# Mutational analysis of a nanobody designed against a UPF0033 domain-containing protein

The surface covered by the nanobody was a largely hydrophobic helical face of a UPF0033 domain-containing protein from Sulfuracidifex, together with the adjoining loops and the C-terminal tail. Everything said here about binding, structures and outcomes alike, was computed rather than measured.

The target sequence, possibly a single domain of the protein, was: MEEMDLTSLECPGPFMKVATKLMTEKNLELRVMFKDARCRSMILDAAKLIKCEILEDKNENGIFVIAIKKNGSVEDGSQKDIKLGGC

The starting nanobody (VHH) was: EVQLVESGGGLVEAGGSLRLSCVASGLTYKYPSMAWFRQVPGQEREFVSHISWSGGSTYYADSVKGRFTISRDNAKNAMYLQMNELKPDDTAVYYCAAGFPFVGGIRDPEWYQFWGQGTQVTVSS

The two are predicted to dock like this:
């Protein structure tokens, strides 16, 4: 499992790092830490769009921890656009 | 390695047309959101147009609305910009950009993960 400490980044930084991984890696197990609740919403929405499995979703002393698993590429062209939150 | 490659730029007289193409490679996610930006030396990059990953939503800067048409061919991982009724003010380097499929933040360059090297469009009066 790859781990990323993104607690020094402000929104949308944590989301942008996760999104880049989702776009470039065919298979991914990723655990990320960050502080901004808006990024939690964006990361969970992105994981849902890519049909990732959510392995962890918790808050430890003001630090959000999300772990996700991506199993291959999304190839279904029937998916609809998703409005993501902004910062 | 992710690459975006633009083509189709050139010199054209005012009132003419050009069609830009951008081909993406190296993505494991098949359907990025895509956009065109343009830049004149000494100025910030300016939003031109955005197309959603499905092709169902298109957006344009006011300065190009009605003259430019964005489209995409997902089988080829390609995006196009048809530019009609070109004006000298359209002269710029045009950049292809790709990002995660979403609607918010589409006009802001910081929301795009990947960028092409640019193609020059020059419109003579």
């Amino acid at each position: 499992m790859e781990e990323m400490d993104l607690t020094s980044l402000e929104c949308p930084g944590p989301f942008m790092k996760v999104a880049t991984k989702l776009m470039t890696e065919k298979n991914l197990e990723l655990r990320v830490m960050f502080k901004d609740a808006r990024c939690r919403s964006m990361i969970l929405d992105a994981a849902k769009l890519i049909k990732c499995e959510i392995l962890e979703d918790k808050n430890e002393n003001g630090i959000f921890v999300i772990a996700i698993k991506k199993n291959g590429s999304v190839e279904d062209g029937s998916q609809k656009d998703i409005k993501l939150g902004g910062c | 390695e992710v690459q975006l490659v633009e083509s189709g730029g050139g010199l054209v007289e005012a009132g003419g047309s050009l069609r830009l193409s951008c081909v993406a490679s190296g993505l494991t996610y098949k359907y990025p959101s895509m956009a065109w930006f343009r830049q004149v030396p000494g100025q910030e990059r300016e939003f031109v147009s955005h197309i959603s990953w499905s092709g169902g939503s298109t957006y344009y800067a006011d300065s190009v609305k009605g003259r430019f048409t964005i489209s995409r061919d997902n089988a080829k991982n390609a995006m196009y910009l048809q530019m009609n009724e070109l004006k000298p003010d359209d002269t710029a380097v045009y950049y292809c950009a790709a990002g995660f499929p979403f609607v918010g933040g589409i006009r802001d360059p910081e929301w795009y993960q990947f960028w092409g090297q640019g193609t020059q469009v020059t419109v003579s009066s």

Residues were numbered sequentially along each chain, without an antibody numbering scheme. The target's helices presented F15, M16, A19, T20, M23 and T24 alongside M42, A46, L49 and I50. Its loops contributed P12, E25 and K26, as well as a tail running from S73 to C87. In the starting model, the binder's CDR1 lay near target M23 to K26, CDR2 met the tail around target D81, and CDR3 covered the helices. Each variant was made from the running best, initially the starting design, and compared with it.

1. The first variant changed P to R at position 101 in CDR3, where the proline rested against target L49. The mutation was computed to be strongly unfavorable and was discarded. The variant could not be placed on the target with confidence, so its contacts were unknown. Proline may have held the loop in shape, and a long, charged side chain was plausibly a poor partner for leucine.

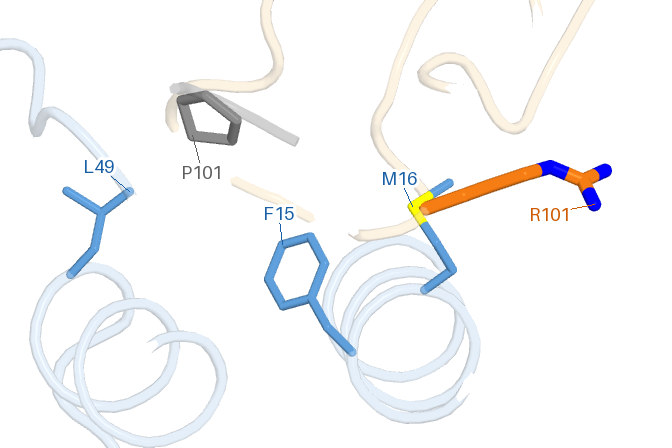
P to R at position 101, overlaid on the earlier design's pose, with the old side chain gray, the new one orange and target F15, M16 and L49 blue. Here and below, any dashes link polar atoms that lie close in one sampled model; only those that persist from model to model count as bonds in the text.

2. Further along CDR3, G to N at position 105 replaced a glycine that had no stable contact with the target. This change was expected to help, and the variant became the running best. The asparagine made no lasting contact either, although binder W111 now reached target C87. Any benefit was probably indirect, perhaps through the conformation of the loop.

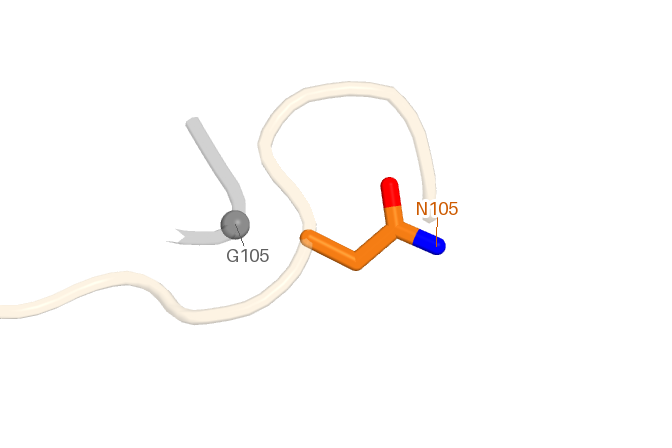
G to N at position 105, with no target residue near enough to be drawn.

3. The mutation Q to N at position 113 shortened a CDR3 side chain that lay against target M16 and T20. It was computed to be favorable and was carried forward. The asparagine stayed against M16 and formed hydrogen bonds to its backbone and to T20, while binder F114 gained contact with T20. The shorter side chain apparently positioned its amide better for the polar groups of this helix.

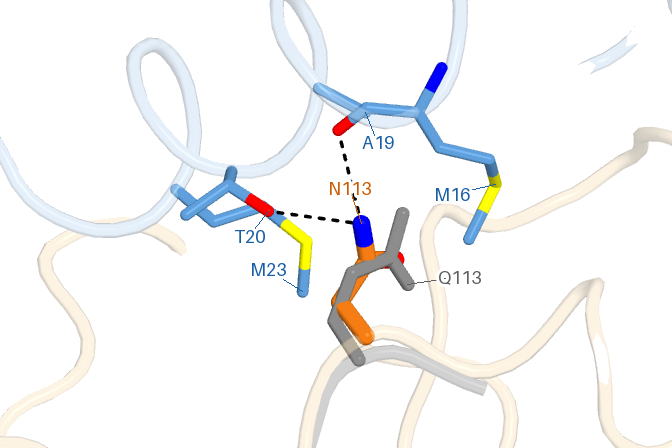
Q to N at position 113, beside target M16, A19, T20 and M23.

4. Next came F to L at position 102. This CDR3 phenylalanine touched target L49, D81, I82 and L84 and shared a backbone hydrogen bond with L84. The predicted effect was neutral, and the running best kept phenylalanine. Leucine contacted target D45 and L49 and no longer held the tail, and binder F114 lost target T20. A different hydrophobic residue could evidently find alternative packing of similar value.

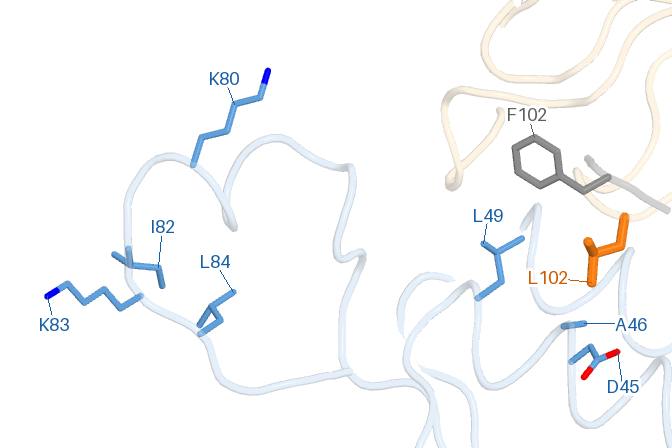
F to L at position 102, among target D45, A46, L49, I82 and L84.

5. One variant combined Y to G at position 31 in CDR1 with I to P at position 106 in CDR3. The tyrosine had touched target D76, whereas the isoleucine had no regular partner on the target. Together the mutations were expected to help, and both entered the running best. Neither new residue engaged the target steadily. Binder T28 gained a hydrogen bond to the backbone of target E25, and binder F100 lost target L22. Altered loop geometry was a possible cause, but neither mutation could be credited separately.

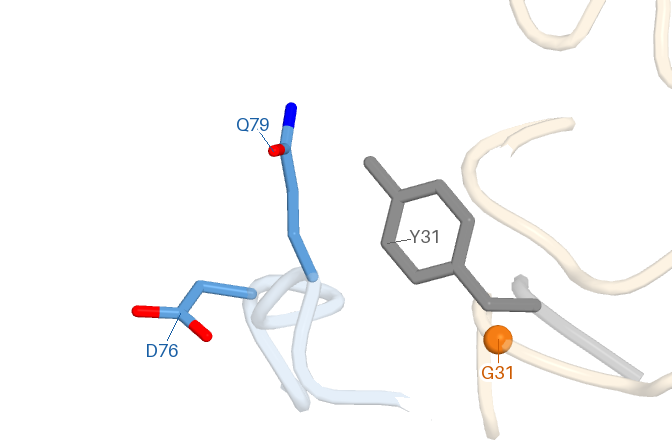
Y to G at position 31, near target D76 and Q79.

6. In CDR1, Y to G at position 29 removed a ring that sat against target M23, I50 and E75. The loss was expected to hurt badly, so tyrosine stayed. Glycine only grazed target V74. Despite some new packing elsewhere, the hydrogen bonds from binder T28 to target E25 and from binder G104 to target G85 disappeared. The ring probably filled the space between the target's helices and tail, which glycine could not do.

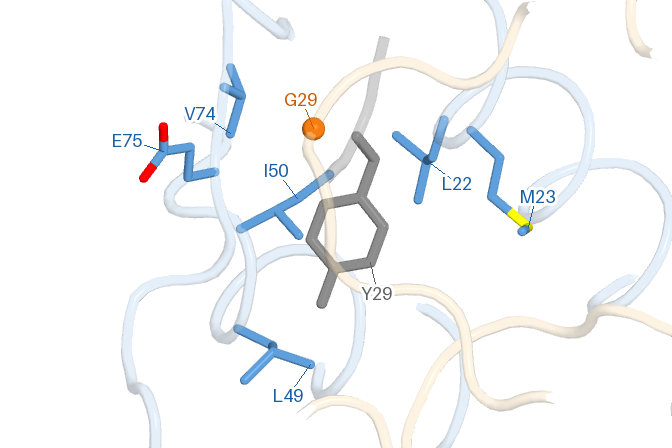
Y to G at position 29, with target M23, I50, V74 and E75.

7. The mutation P to Y at position 32 put a large ring at a CDR1 site lacking any persistent target contact. It was computed to make little difference and was not adopted. Tyrosine just brushed target M23. Binder K30 gained a backbone hydrogen bond with target V74 and contact with E75, while the losses included binder Y29 against target M23 and binder V103 against target L84. These shifts seemed to cancel out.

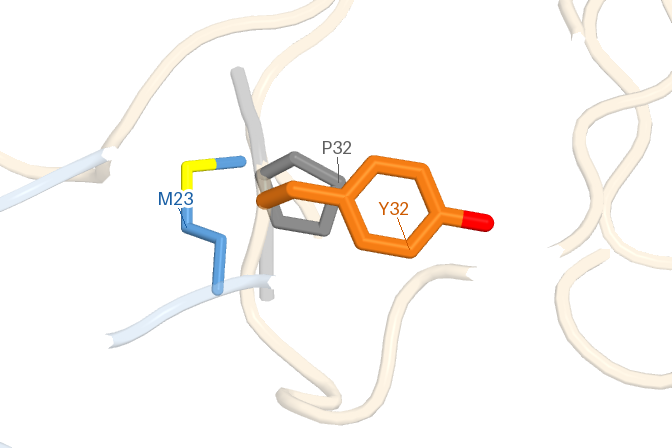
P to Y at position 32, next to target M23.

8. A charge reversal, E to R at position 110, altered a CDR3 residue that leaned on target P12. The result was computed to be favorable, making this variant the running best. Arginine made only glancing contact with target C11, P12 and M16, and binder T28 gained a backbone hydrogen bond with target V74. No salt bridge appeared, so the benefit may have come from removing an acid beside a nonpolar patch.

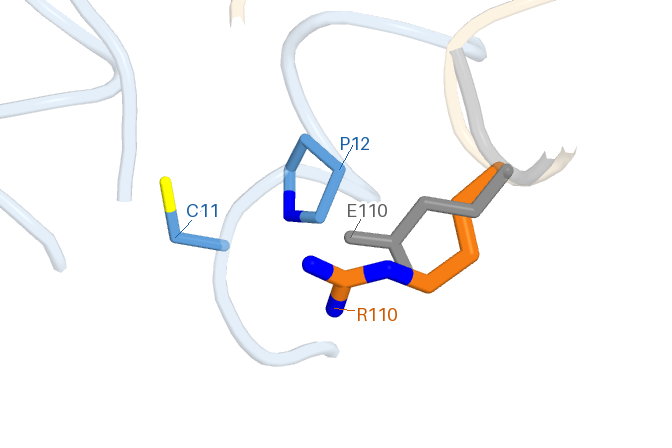
E to R at position 110, alongside target C11 and P12.

9. T to L at position 28 in CDR1 was paired with N to L at position 113 in CDR3. The threonine had formed hydrogen bonds with the target backbone from L22 to E25 and with K70 and V74, and the asparagine with target M16 and T20. The pair was expected to hurt and was set aside. Binder L28 kept its packing and its backbone bond to target M23, and binder L113 lay against target M16, A19 and M23, but the other hydrogen bonds at both sites were gone. Hydrophobic contact apparently failed to replace them, although the cost could not be divided between the mutations.

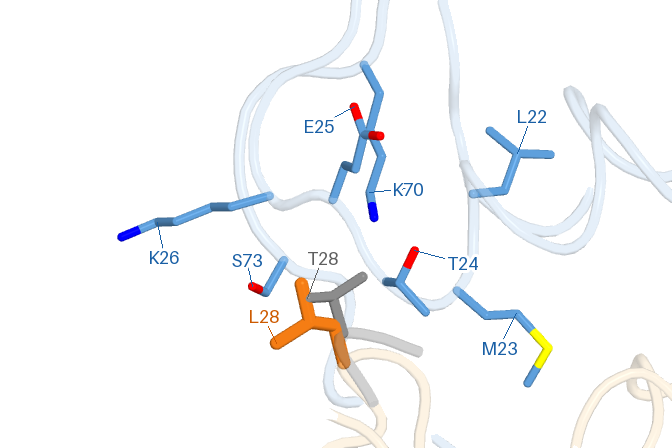
T to L at position 28, surrounded by target L22 to K26, K70 and S73.

10. The mutation W to A at position 111 truncated a CDR3 side chain that spanned target P12, F15, M42, G86 and C87. Computed to be highly unfavorable, it was rejected. Alanine retained none of those contacts and scarcely reached target M16. The broad indole ring probably covered a hydrophobic patch where the helices met the end of the tail.

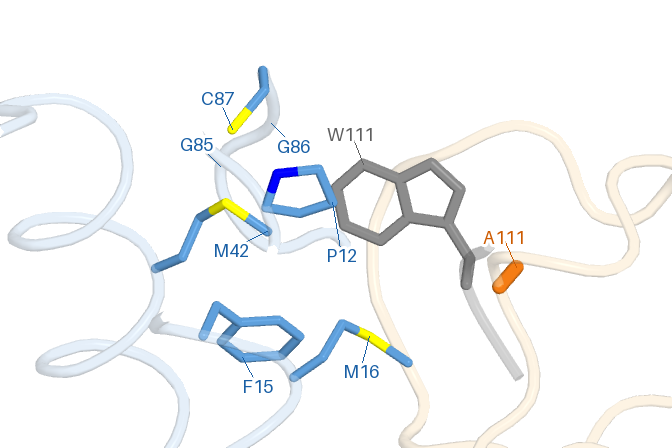
W to A at position 111, with target P12, F15, M16, M42, G86 and C87.

11. At the start of CDR1, G to P at position 26 replaced a glycine in faint contact with target M23. The substitution was computed to be unfavorable, and glycine was retained. Proline had no stable target contact, binder L27 lost target M23, and binder T28 lost its hydrogen bond to the backbone of target L22. The restricted backbone of proline may have displaced these neighbors.

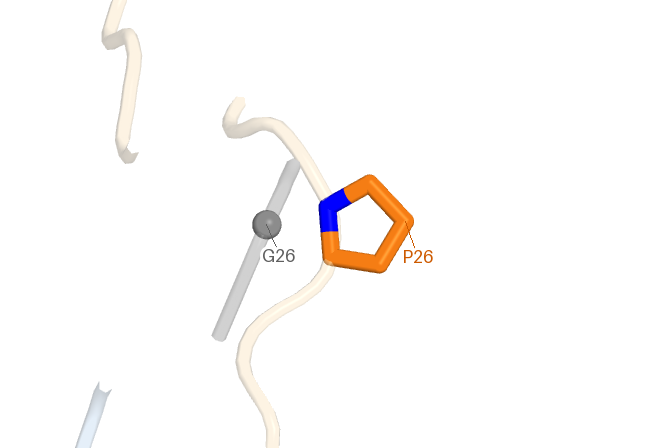
G to P at position 26, with no target residue within drawing distance.

12. F to E at position 102 introduced a charge where the ring by then lay along target I82, K83 and L84. This was expected to hurt severely, and the running best stood. Glutamate kept only I82, binder F100 lost target A19 and A46, and binder L27 lost target M23. Given that leucine had been tolerated, the likely problem was a carboxylate in a hydrophobic setting rather than the absence of an aromatic ring.

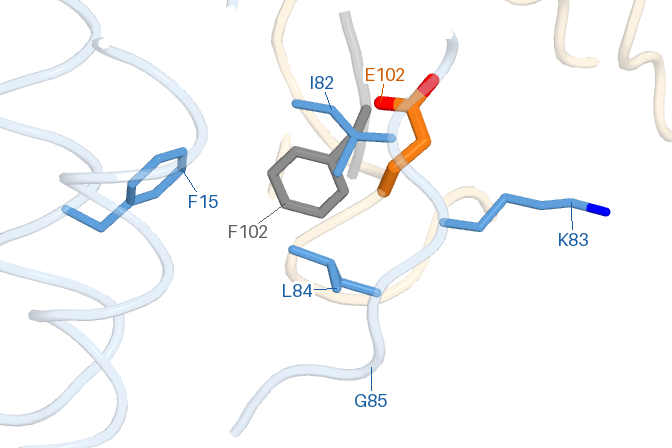
F to E at position 102, near target F15 and I82 to G85.

13. The mutation G to L at position 99 added bulk to a CDR3 site that lightly touched target M23. Its computed effect was very unfavorable, and it was dropped. Leucine contacted target I82, as did binder H50 and P106. However, the hydrogen bonds from binder S54 to target D81 and from binder N113 to the backbone of target M16 were lost. The added side chain seemed to force a different fit between binder and tail, in which new contacts did not make up for old ones.

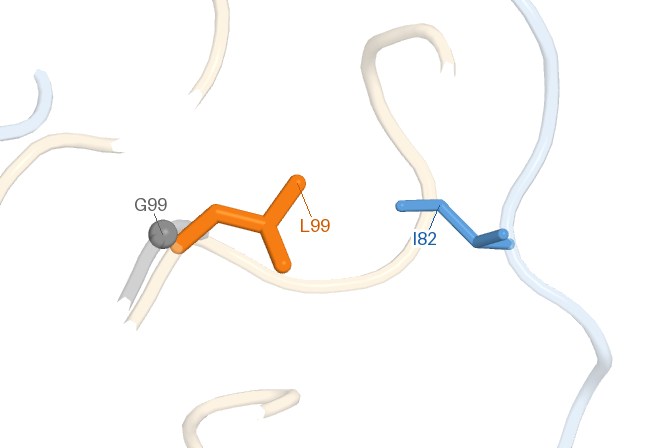
G to L at position 99, beside target I82.

14. F to V at position 100 reduced a CDR3 residue nestled among target F15, A19, M23, A46, L49, I50 and L84. The smaller residue was expected to hurt greatly and was not kept. Valine reached only A19 and M23, and several CDR1 contacts were lost as well. Hydrophobic character alone appeared insufficient here, since valine lacked the reach to bridge the helices.

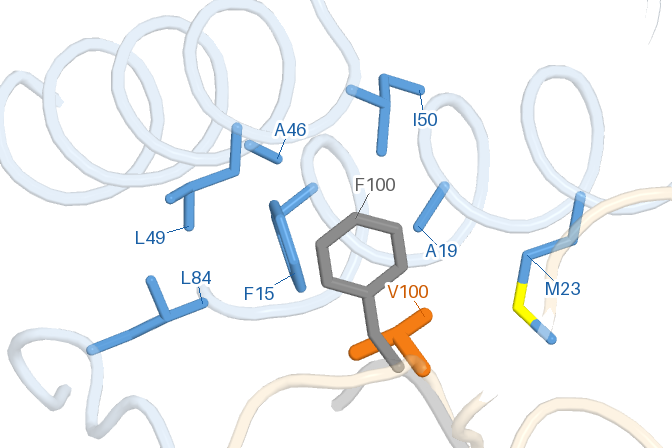
F to V at position 100, amid target F15, A19, M23, A46, L49, I50 and L84.

15. Within CDR3, F to Y at position 102 was made together with Y to S at position 112. The phenylalanine had contacted target I82, K83 and L84, while the original tyrosine merely skimmed target M16. The combination was computed to be strongly unfavorable, and neither mutation was retained. Binder Y102 touched target Q79 and K83, with a backbone hydrogen bond to K83, but no longer met I82 or L84. Binder S112 still skimmed M16. The added hydroxyl may have suited the hydrophobic site poorly, or binder Y112 may have supported the loop, and this variant could not distinguish the two.

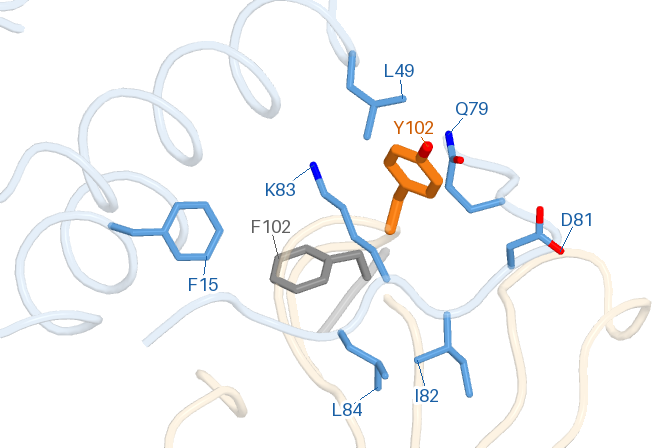
F to Y at position 102, with target F15, L49, Q79 and D81 to L84.

16. R to V at position 110 exchanged the arginine at the fringe of target C11, P12 and M16 for a small nonpolar residue. It was expected neither to help nor to hurt, so arginine remained. Valine settled against target P12 with no changes elsewhere. Its parity with arginine suggested that the earlier gain owed more to losing glutamate than to acquiring a positive charge.

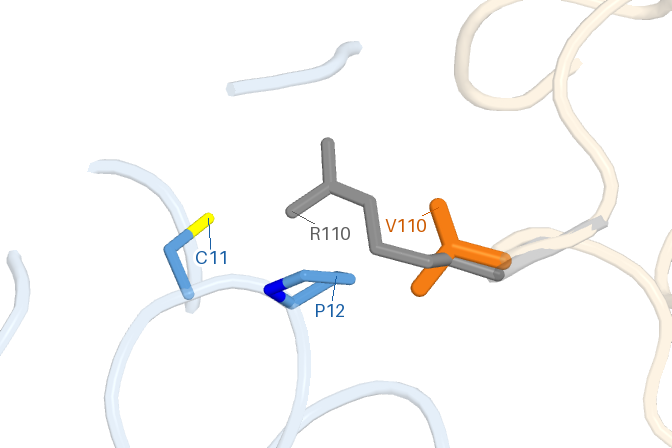
R to V at position 110, next to target C11 and P12.

17. In CDR2, G to R at position 56 placed a basic residue where glycine had marginal contact with target D81. The computed outcome was essentially unchanged, and the mutation was not taken up. Arginine likewise only brushed D81. The nearness of opposite charges was apparently not enough to produce a stable salt bridge.

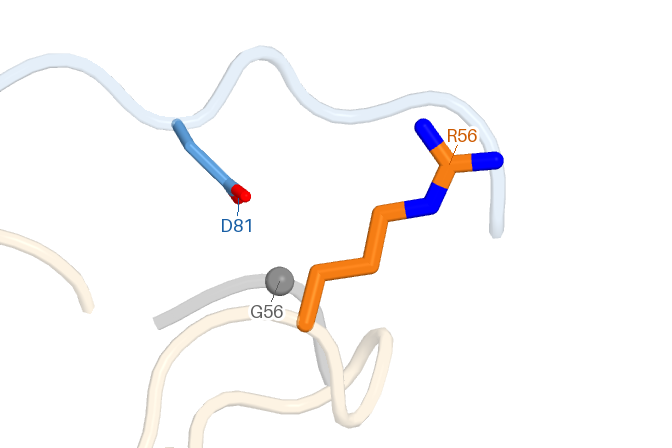
G to R at position 56, near target D81.

18. Y to H at position 29 put a smaller, more polar ring where tyrosine now rested on target I50 and V74. Histidine was expected to hurt, and tyrosine was again retained. The new ring kept I50 but lost V74. Binder T28 lost hydrogen bonds to the backbone of target T24, E25 and V74, although binder W53 gained contacts on the tail. The penalty was milder than with glycine, consistent with histidine partly filling the space but bracing CDR1 less well than tyrosine.

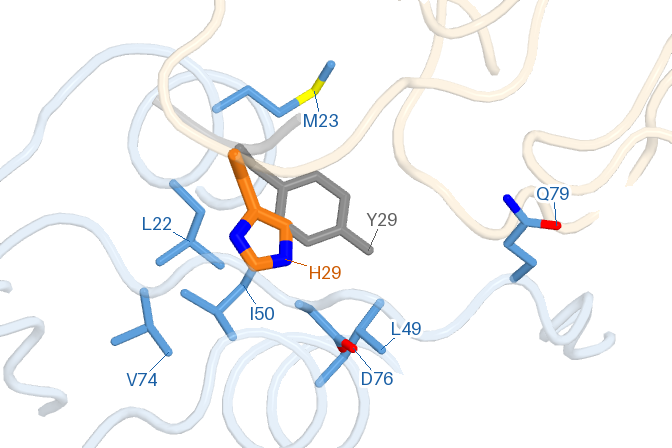
Y to H at position 29, among target M23, L49, I50 and V74.

19. The mutation W to V at position 111 substituted a branched aliphatic side chain for the indole lying across target P12, F15, M42, G86 and C87. It was computed to be very unfavorable and left the running best unchanged. Like alanine, valine made only slight contact with target M16, which suggested that this site needed size as well as hydrophobicity.

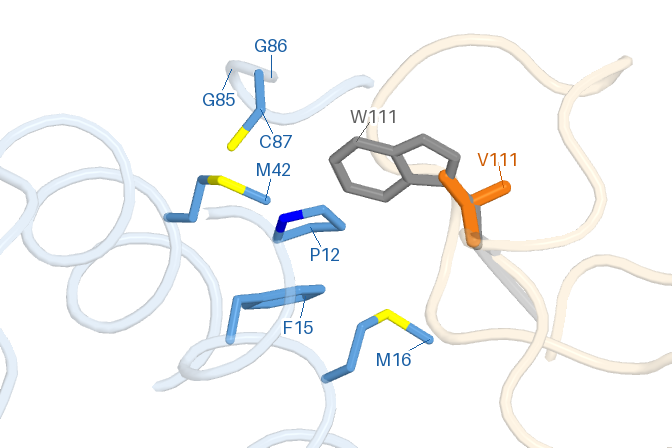
W to V at position 111, with target P12, F15, M16, M42, G86 and C87.

The best design overall was variant 8, which carried Y to G at position 31, G to N at position 105, I to P at position 106, E to R at position 110 and Q to N at position 113. It was computed to be far more favorable than the starting design, and its interface was predicted with confidence.

Its sequence was: EVQLVESGGGLVEAGGSLRLSCVASGLTYKGPSMAWFRQVPGQEREFVSHISWSGGSTYYADSVKGRFTISRDNAKNAMYLQMNELKPDDTAVYYCAAGFPFVGNPRDPRWYNFWGQGTQVTVSS

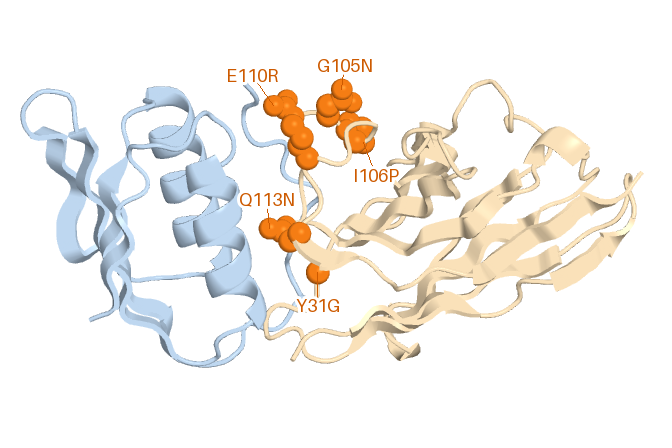
The final complex, with the target pale blue, the binder pale orange and the side chains that differ from the start as orange spheres.

Taken together, the predictions favored a binder with large aromatic side chains on the target's hydrophobic surface: binder F100 between the helices, W111 over target P12, F15 and M42, and Y29 against target I50 and V74. Binder position 102 was best kept hydrophobic, with phenylalanine and leucine about equal. Around this core the models favored short polar residues, namely asparagine at 113 for target M16 and T20 and probably threonine at 28 for the backbone at the helix end, although the latter was mutated only in a pair. Binder L27 and F114 added packing on target M23, and binder S52 and S54 formed hydrogen bonds with target D81, but none of these was varied.

The predictions disfavored shrinking the rings at binder positions 29, 100 and 111, placing glutamate at 102 or 110, and replacing P101 with arginine. They also favored keeping glycine over proline at 26 and over leucine at 99. The computed gains came from leaving the aromatic core intact while refining a polar contact and adjusting loop residues that had little contact with the target.